# Fitting a helical minibinder to a mussel lectin

The surface covered by this binder has two neighboring parts: a short helix bearing both greasy and charged side chains, and a loop region where a hydrophobic tip sits among acids and lysines. It belongs to a C-type lectin domain-containing protein from the mussel Mytilus, and a 78-residue minibinder was modelled with two helices against it.

Target: MYKIFLVLSILTTVAEARCHTDWVVWRNTCFLFSTVQETWINAELHCRALHAALLEISDAETNTFVKDHLKSRDGVTNTVYFIGATDIAKEGDWEWNGSKTLLDFTDWGSGQPDHLNHTENCLALQGHTGGFQWHDYPCQGRHRFICAAER

Starting binder: NERREREIERALEMIDELIDRVFDRLVERMDDGDDDEENRYLAMMIEELYGLKRRIRNDGEFNPLVLPVLEDELERYQ

Predicted starting complex, target first:
């Protein structure tokens, strides 16, 4: 008799998708802020191995949450985090890798993207005195990264 | 011309799909506990596919003989 209530309670809890241990929950999304550093492609692979993808930021509210979380986590530092956009395929045409859509919302830092040497084709969040802003970075550099999964 | 542009668009779509399929295969192998030469080959293939996409879109270097190669690879990674 009481076992059916316990089973239903457990099933209800399991049916609500929860984020993995050490992931951050915000609205309908789970976020992993990595402590390891990888090239952009290996960062994407890492996220996919966890059934996620590199973060795509399509609105100001998500961007603010991410930047505030990074500031609380790392303080005001020059830390760099890859997210899921590149202009690898066409210089200057920035696309979210997972959705294959051109960037609409952006938060480029002053003078960014600067396309120095035409080899900075990956999007990253970089810490500055004013907080984190969007910069272009070499895809072969090794940096931290942010994974996201919808529950 | 329109034919060439259609071939380029088809190639780019096949490259995008193939990248996703190779990522999925690599994740599947890692989940199975594989850590071997095939995994390194698949990782290299992903980088080459991004490079091919850039050569086509950015550099204007399209060879239509790439199409049957992409078709064969897509079938291999169903």

Every structure and binding outcome here was predicted by computer, and none was measured. A script chose the mutations, applying each set to the best design so far, called the template. Mutated residues always belong to the binder, and the partners they touch belong to the target.

## The target's helix and acidic loop

Trial 1 combined Phe23Leu, Lys53Tyr and Arg57Tyr. Phe23 had rested on the target's Glu44, Leu45 and Arg48. Lys53 and Arg57 both lay against Ala89, and Arg57 formed salt bridges with Asp93 and Glu95. The variant was predicted to associate far less readily than the template. It had no reliable pose, and the blame could not be divided among the mutations.

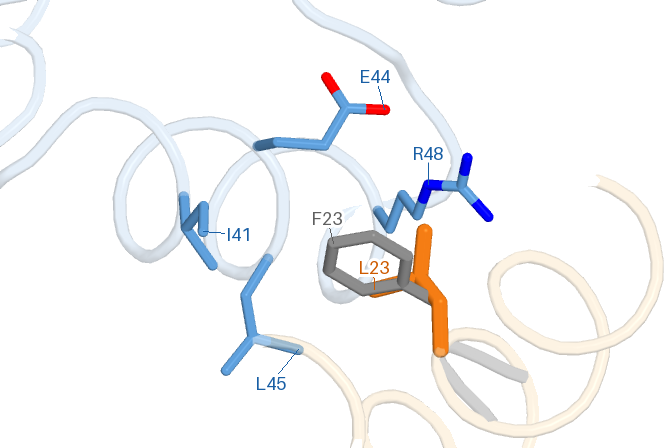
Phe23Leu overlaid on the template's pose near the target's Ile41, Glu44, Leu45 and Arg48, with the old side chain gray, the new one orange and target residues blue. In every panel, a dashed line is a polar contact in that particular model; the text follows the consensus of the predictions, so the two can differ.

Trial 2 made only Arg57His, replacing the partner of the target's Asp93 and Glu95. Predicted engagement fell sharply, and no convincing complex emerged. Histidine is shorter and mostly uncharged, so it probably could not serve this acidic patch.

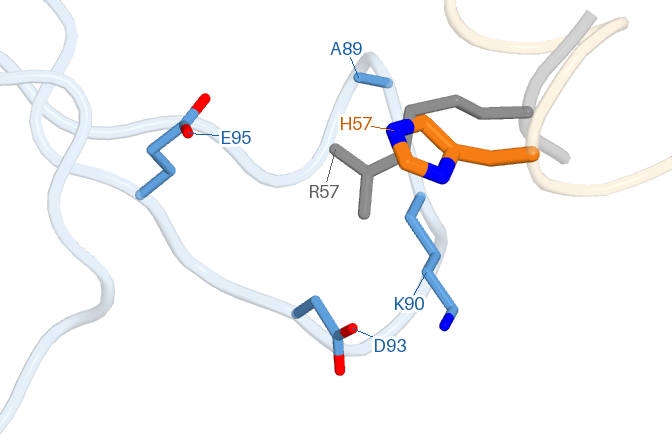
Arg57His beside the target's Ala89, Asp93 and Glu95.

Trial 3 isolated Phe23Leu, removing the ring that lay across the target's Glu44, Leu45 and Arg48. The computed outcome was a large loss, with the binder's placement uncertain. Leucine is also hydrophobic, which suggests that the ring's size and flat shape mattered.

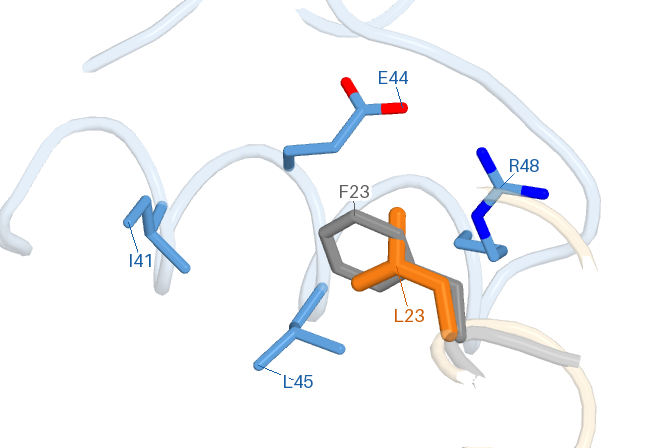
Phe23Leu among the target's Ile41, Glu44, Leu45 and Arg48.

Trial 4 brought together Val27Trp, Arg57Thr and Asn58Tyr. Val27 had touched the target's Arg48 and Ala49, Arg57 had paired with the loop's acids, and Asn58 had met Lys90 and hydrogen bonded to the backbone of Ala89 and Glu91. The set was predicted to be highly detrimental to binding and gave no trustworthy pose. Losing the arginine may have been enough, though tryptophan could also have crowded the target's helix.

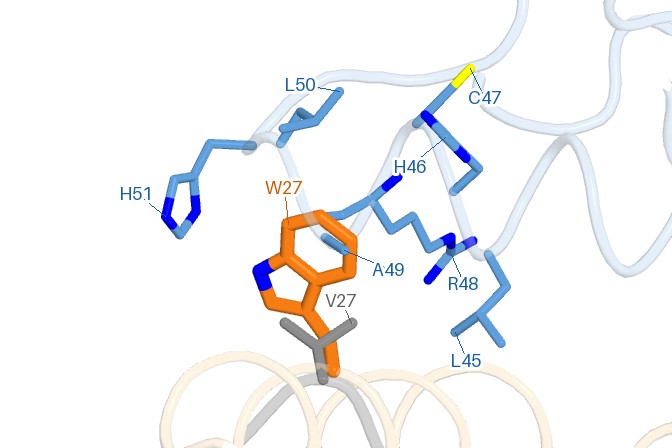
Val27Trp overlaid on the template's pose near the target's Leu45, Arg48 and Ala49.

Trial 5 tried Asp20Glu, Tyr50Trp and Arg57Trp. Asp20 had formed a salt bridge with the target's Arg48, Tyr50 had leaned on Ile41 and Ile88 while hydrogen bonding to Asn97, and Arg57 had reached Asp93 and Glu95. The prediction was strongly unfavorable. The binder docked differently, with Glu20 on Ala89, Trp57 on His118, and Trp50 reaching Cys139 and Gln140 as well as the isoleucines. These contacts apparently could not replace the salt bridges.

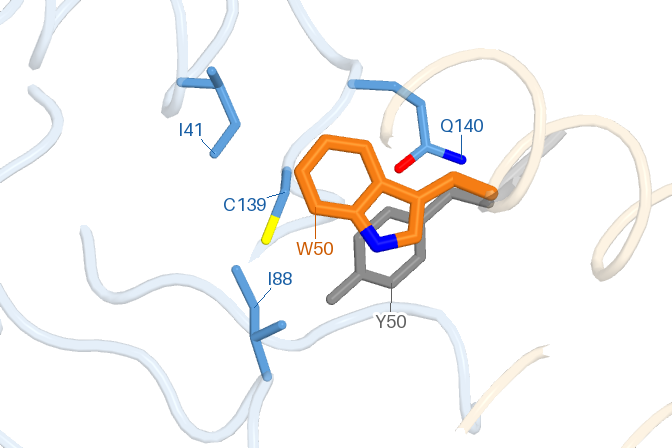
Tyr50Trp, with the old binder overlaid on the new pose, near the target's Ile41, Ile88, Cys139 and Gln140.

Trial 6 lengthened the amide that met the target's Ala89, Lys90 and Glu91, through Asn58Gln. Predicted affinity stayed about level, and the template was kept. Gln58 preserved the hydrogen bonds to the loop's backbone, which may explain the tolerance, although the Lys90 contact went, as did the bond from binder Arg54 to the backbone of target Asp87.

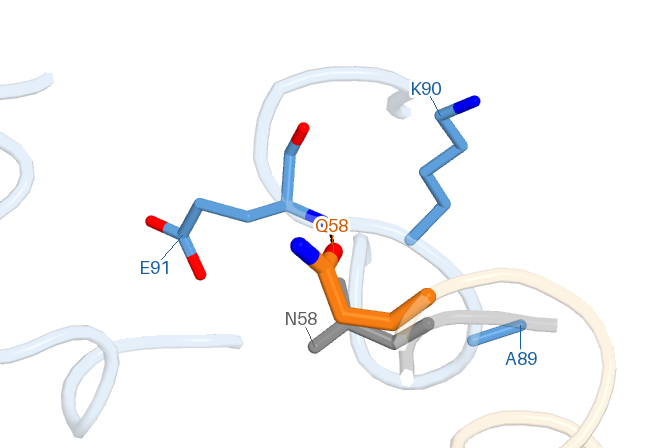
Asn58Gln beside the target's Ala89, Lys90 and Glu91.

## Around the target's Leu45 and Arg48

Trial 7 paired Phe23Tyr with Leu26Met, at positions that both touched the target's Leu45. This variant was expected to bind far less readily than the template. Tyr23 kept the ring's contacts and added packing and a hydrogen bond with Ile41, while Met26 stayed on Leu45. Binder Asn58 lost its backbone bond to target Ala89, but the contacts do not readily explain so large a drop.

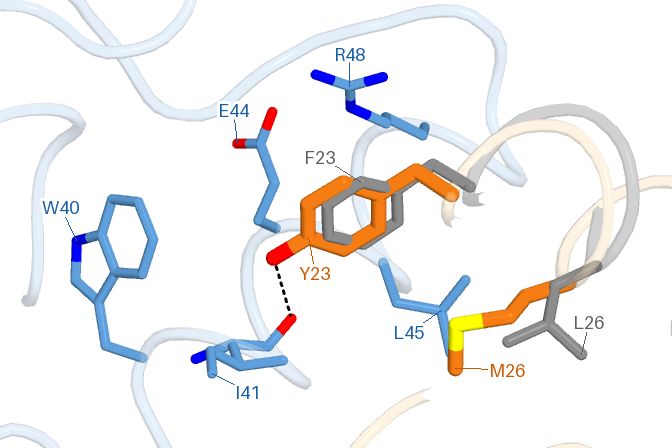
Phe23Tyr and Leu26Met near the target's Ile41, Glu44, Leu45 and Arg48.

Trial 8 made Val27Ala, trimming the side chain that faced the target's Arg48 and Ala49. Modelled engagement improved, and this became the template. Ala27 kept both contacts and binder Asp20 gained a backbone hydrogen bond with Arg48, so a smaller residue may have let the helices sit more snugly. The gain came although binder Arg57 lost its bridge to target Glu95, Arg54 lost its bond to Asp87, and binder Asp16 ended up near the like-charged Glu95.

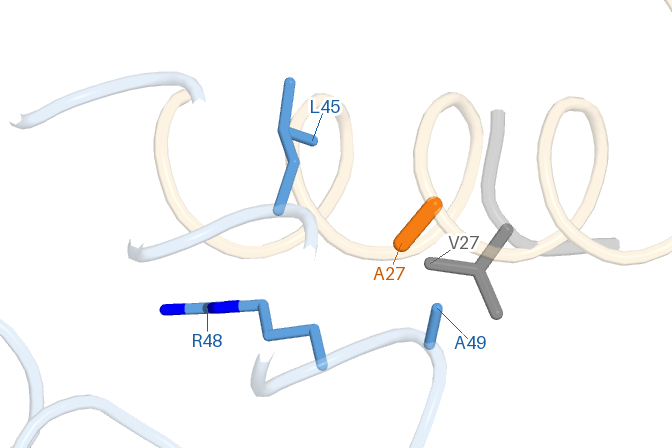
Val27Ala facing the target's Leu45, Arg48 and Ala49.

Trial 9 tested Asp20Thr, at the acid now tied to the target's Arg48 by both a salt bridge and that hydrogen bond. The result was a heavy predicted loss. Thr20 only grazed Arg48 and Lys100, and a short, neutral side chain was presumably a poor match for these positive charges.

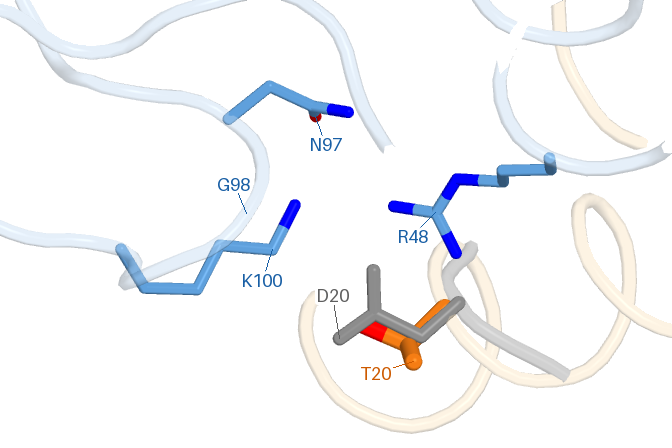
Asp20Thr near the target's Arg48 and Lys100.

Trial 10 combined Asp24Trp and Asn58Leu. In this template, Asp24 also formed a salt bridge with the target's Arg48, while Asn58 touched Lys90 and bonded to the backbone of Glu91. The pair was predicted to harm binding badly, and no dependable pose appeared. Each mutation put a hydrophobic group in place of a polar partner, so either could have been responsible.

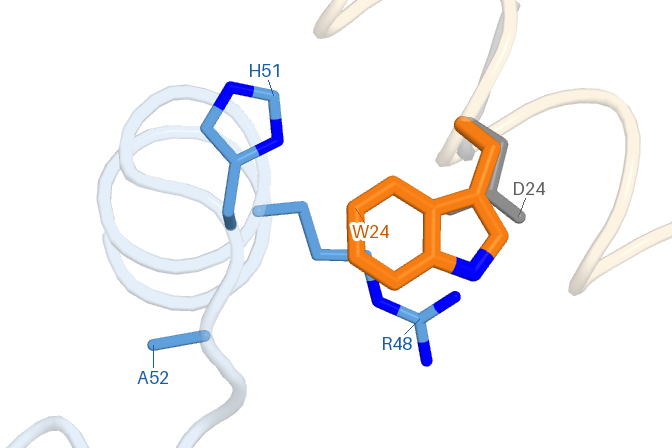
Asp24Trp near the target's Arg48, His51 and Ala52.

Trial 11 introduced Asp24Lys and Lys53Thr. Asp24 had paired with the target's Arg48, and Lys53, still against Ala89, had by now paired with Glu95. The modelled effect was very unfavorable, leaving the pose unresolved. A likely reason is that both ion pairs were removed and a positive charge was set beside Arg48.

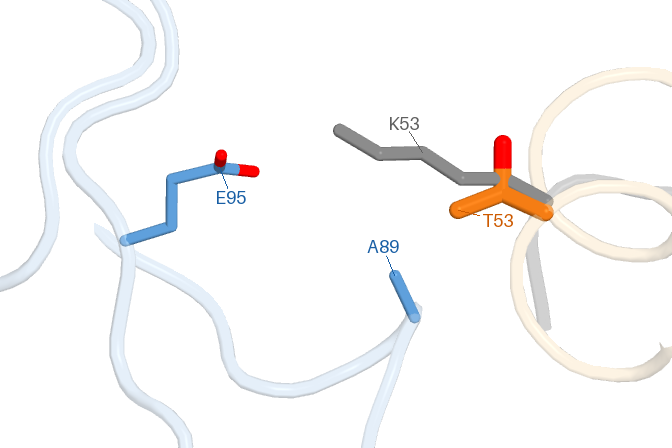
Lys53Thr overlaid on the template's pose beside the target's Ala89 and Glu95.

## The target's Ile88 and its charged neighbors

Trial 12 made Asp16Asn and Tyr50Phe. Asp16 had touched the target's Lys100 while lying close to Glu95, and Tyr50 had rested on Ile88 and bonded to Asn97. Predicted affinity rose, and both mutations entered the template. Asn16 kept the Lys100 contact without the like-charge pairing, and Phe50 gave up the hydrogen bond but nestled against Trp40 and Ile88. Less repulsion and better hydrophobic packing are both plausible causes, since neither mutation was tested alone.

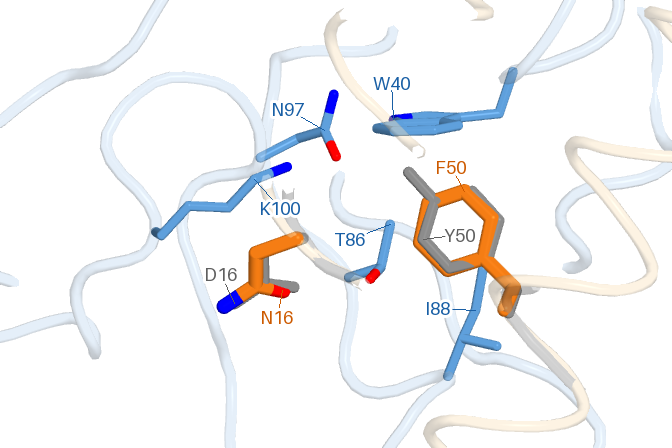
Tyr50Phe and Asp16Asn near the target's Trp40, Ile88, Asn97 and Lys100.

Trial 13 tried Asn16Tyr, Leu26Arg and Phe50Trp, whose old side chains touched the target's Lys100, Leu45, and Trp40 and Ile88, respectively. The computed variant associated far less readily than the template. The pose shifted: Tyr16 met Ala89 and Glu95, Arg26 spread to Arg48 and Ala49, and Trp50 added Ile41 and Cys139. Binder Asp20 lost its hold on target Arg48, and Ala27 left Ala49, suggesting that the larger residues displaced the binder's first helix.

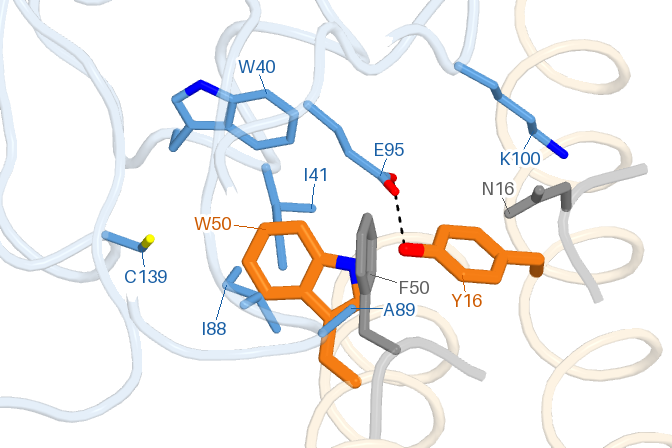
Phe50Trp and Asn16Tyr near the target's Trp40, Ile88, Ala89 and Glu95.

Trial 14 paired Met30Phe with Arg57Lys. Met30 had lain on the target's Leu45, and Arg57 had touched Ala89 and Lys90 while bridging to Asp93. Predicted engagement was reduced, though less severely than in the previous trial. Phe30 found no stable partner, Lys57 retained only Ala89, and binder Ala27 slipped off target Ala49. Positive charge alone may not suffice at position 57, but Met30Phe could share the blame.

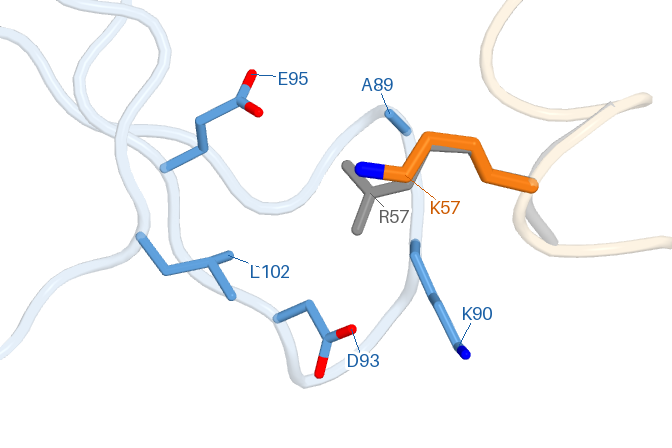
Arg57Lys beside the target's Ala89, Lys90 and Asp93.

## Along the target's helix, from Ile41 to His51

Trial 15 combined Asp20Glu, Phe23Gln and Lys53Val. Asp20 now bridged the target's Arg48 and Lys100, Phe23 covered Ile41, Glu44, Leu45 and Arg48, and Lys53 met Ala89 and Glu95. The predicted outcome was a steep loss with no credible pose. Given trial 3, removing the ring could have accounted for it.

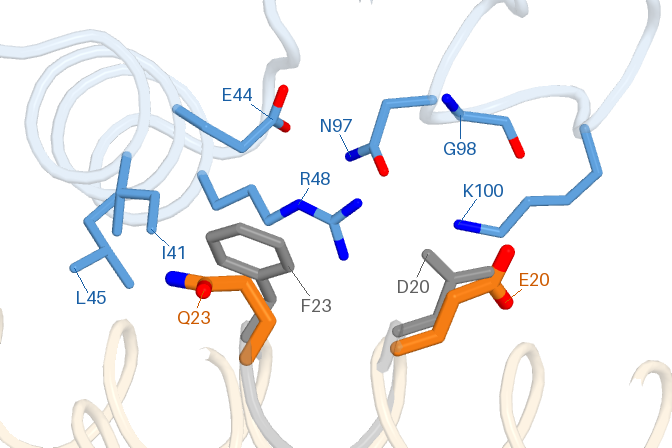
Phe23Gln and Asp20Glu overlaid on the template's pose near the target's Leu45, Arg48 and Lys100.

Trial 16 made Phe23Thr, Asp24Ser and Asn58Phe, replacing the ring on the target's helix, an acid paired with Arg48, and the amide at Lys90 and Glu91. The set was expected to be very damaging to binding, and the binder had no well-defined placement. Small polar residues probably left the target's helix poorly covered, though no single cause was isolated.

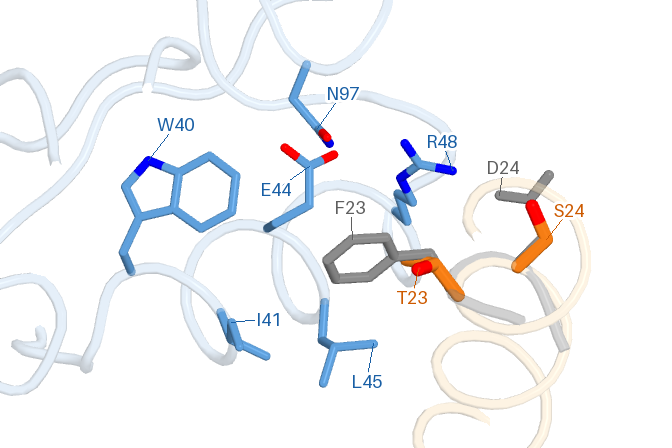
Phe23Thr and Asp24Ser overlaid on the template's pose near the target's Ile41, Leu45 and Arg48.

Trial 17 introduced Asp20Tyr, Ala27Leu and Glu47Val. Asp20 had bridged the target's Arg48 and Lys100, Ala27 had sat against Arg48 and Ala49, and Glu47 had just brushed Ile41. The computed verdict was strongly unfavorable, with no firm pose. Losing the acid and restoring bulk at position 27 were likely causes, in keeping with trials 9 and 8.

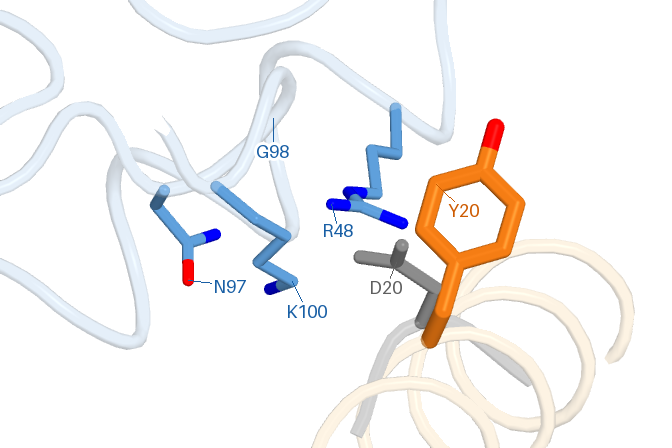
Asp20Tyr overlaid on the template's pose near the target's Arg48 and Lys100.

Trial 18 tried Asp31Lys, Ala43Tyr and Asn58Gln. Asp31 had skimmed the target's Ala49, Ala43 had no lasting contact, and Asn58 met Lys90 and the backbone of Glu91. Predicted affinity improved on the template, and all three were kept. Lys31 lay on Ala49 and hydrogen bonded to His51, Tyr43 covered Ile41 and Leu45, and Gln58 did what the asparagine had done. Since Asn58Gln was neutral earlier, the gain probably came from one or both of the other mutations.

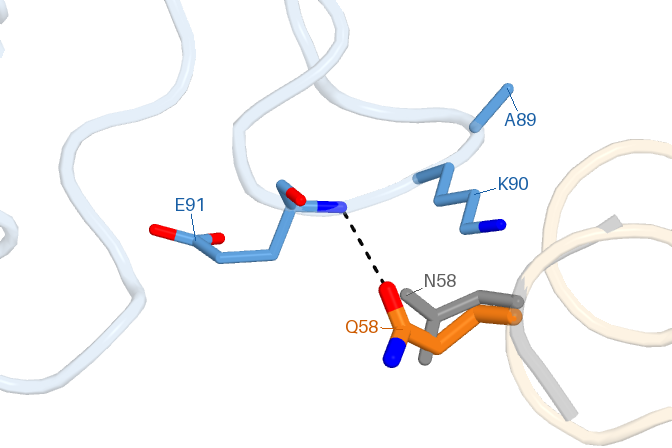
Asn58Gln beside the target's Ala89, Lys90 and Glu91.

## The whole interface

The best design carried Asp16Asn, Val27Ala, Asp31Lys, Ala43Tyr, Tyr50Phe and Asn58Gln. It was predicted to bind far better than the starting design, with a confidently modelled interface.

Final binder: NERREREIERALEMINELIDRVFDRLAERMKDGDDDEENRYLYMMIEELFGLKRRIRQDGEFNPLVLPVLEDELERYQ

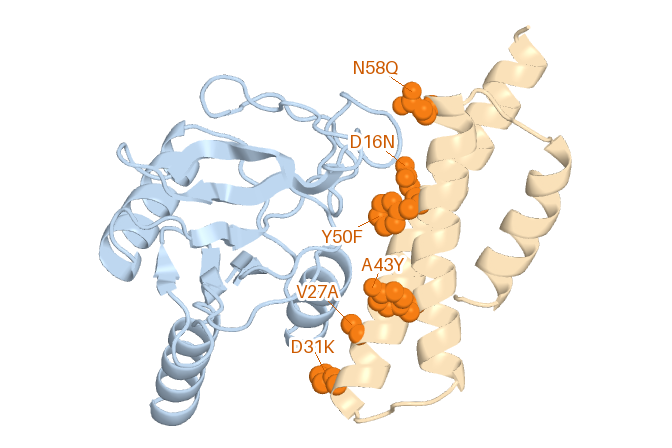
The final complex, with the target pale blue, the binder pale orange and side chains that differ from the start as orange spheres.

Against the target's helix, the predictions favored phenylalanine at binder position 23, a small alanine at 27, and aspartate at 20 to meet Arg48, joined by another at 24. Binder Leu26, Met30, Tyr43 and Ile46 supplied hydrophobic cover for the target's Ile41 and Leu45, and binder Lys31 reached His51.

Against the loops, they favored arginine at binder position 57 for the target's Asp93, lysine at 53 for Glu95, phenylalanine at 50 for Trp40 and Ile88, and neutral amides at 16 and 58. Binder Arg54, never mutated, bonded to the backbone of target Ile88. The evidence was firmest at positions 20, 23, 27 and 57, where single mutations changed the outcome.

The predictions argued against replacing Asp20, Phe23 or Arg57, and against combinations that put bulk at 27 or tryptophan at 50. Extra contacts were favored only in designs that kept the ring on the target's helix and the main charge pairs in place.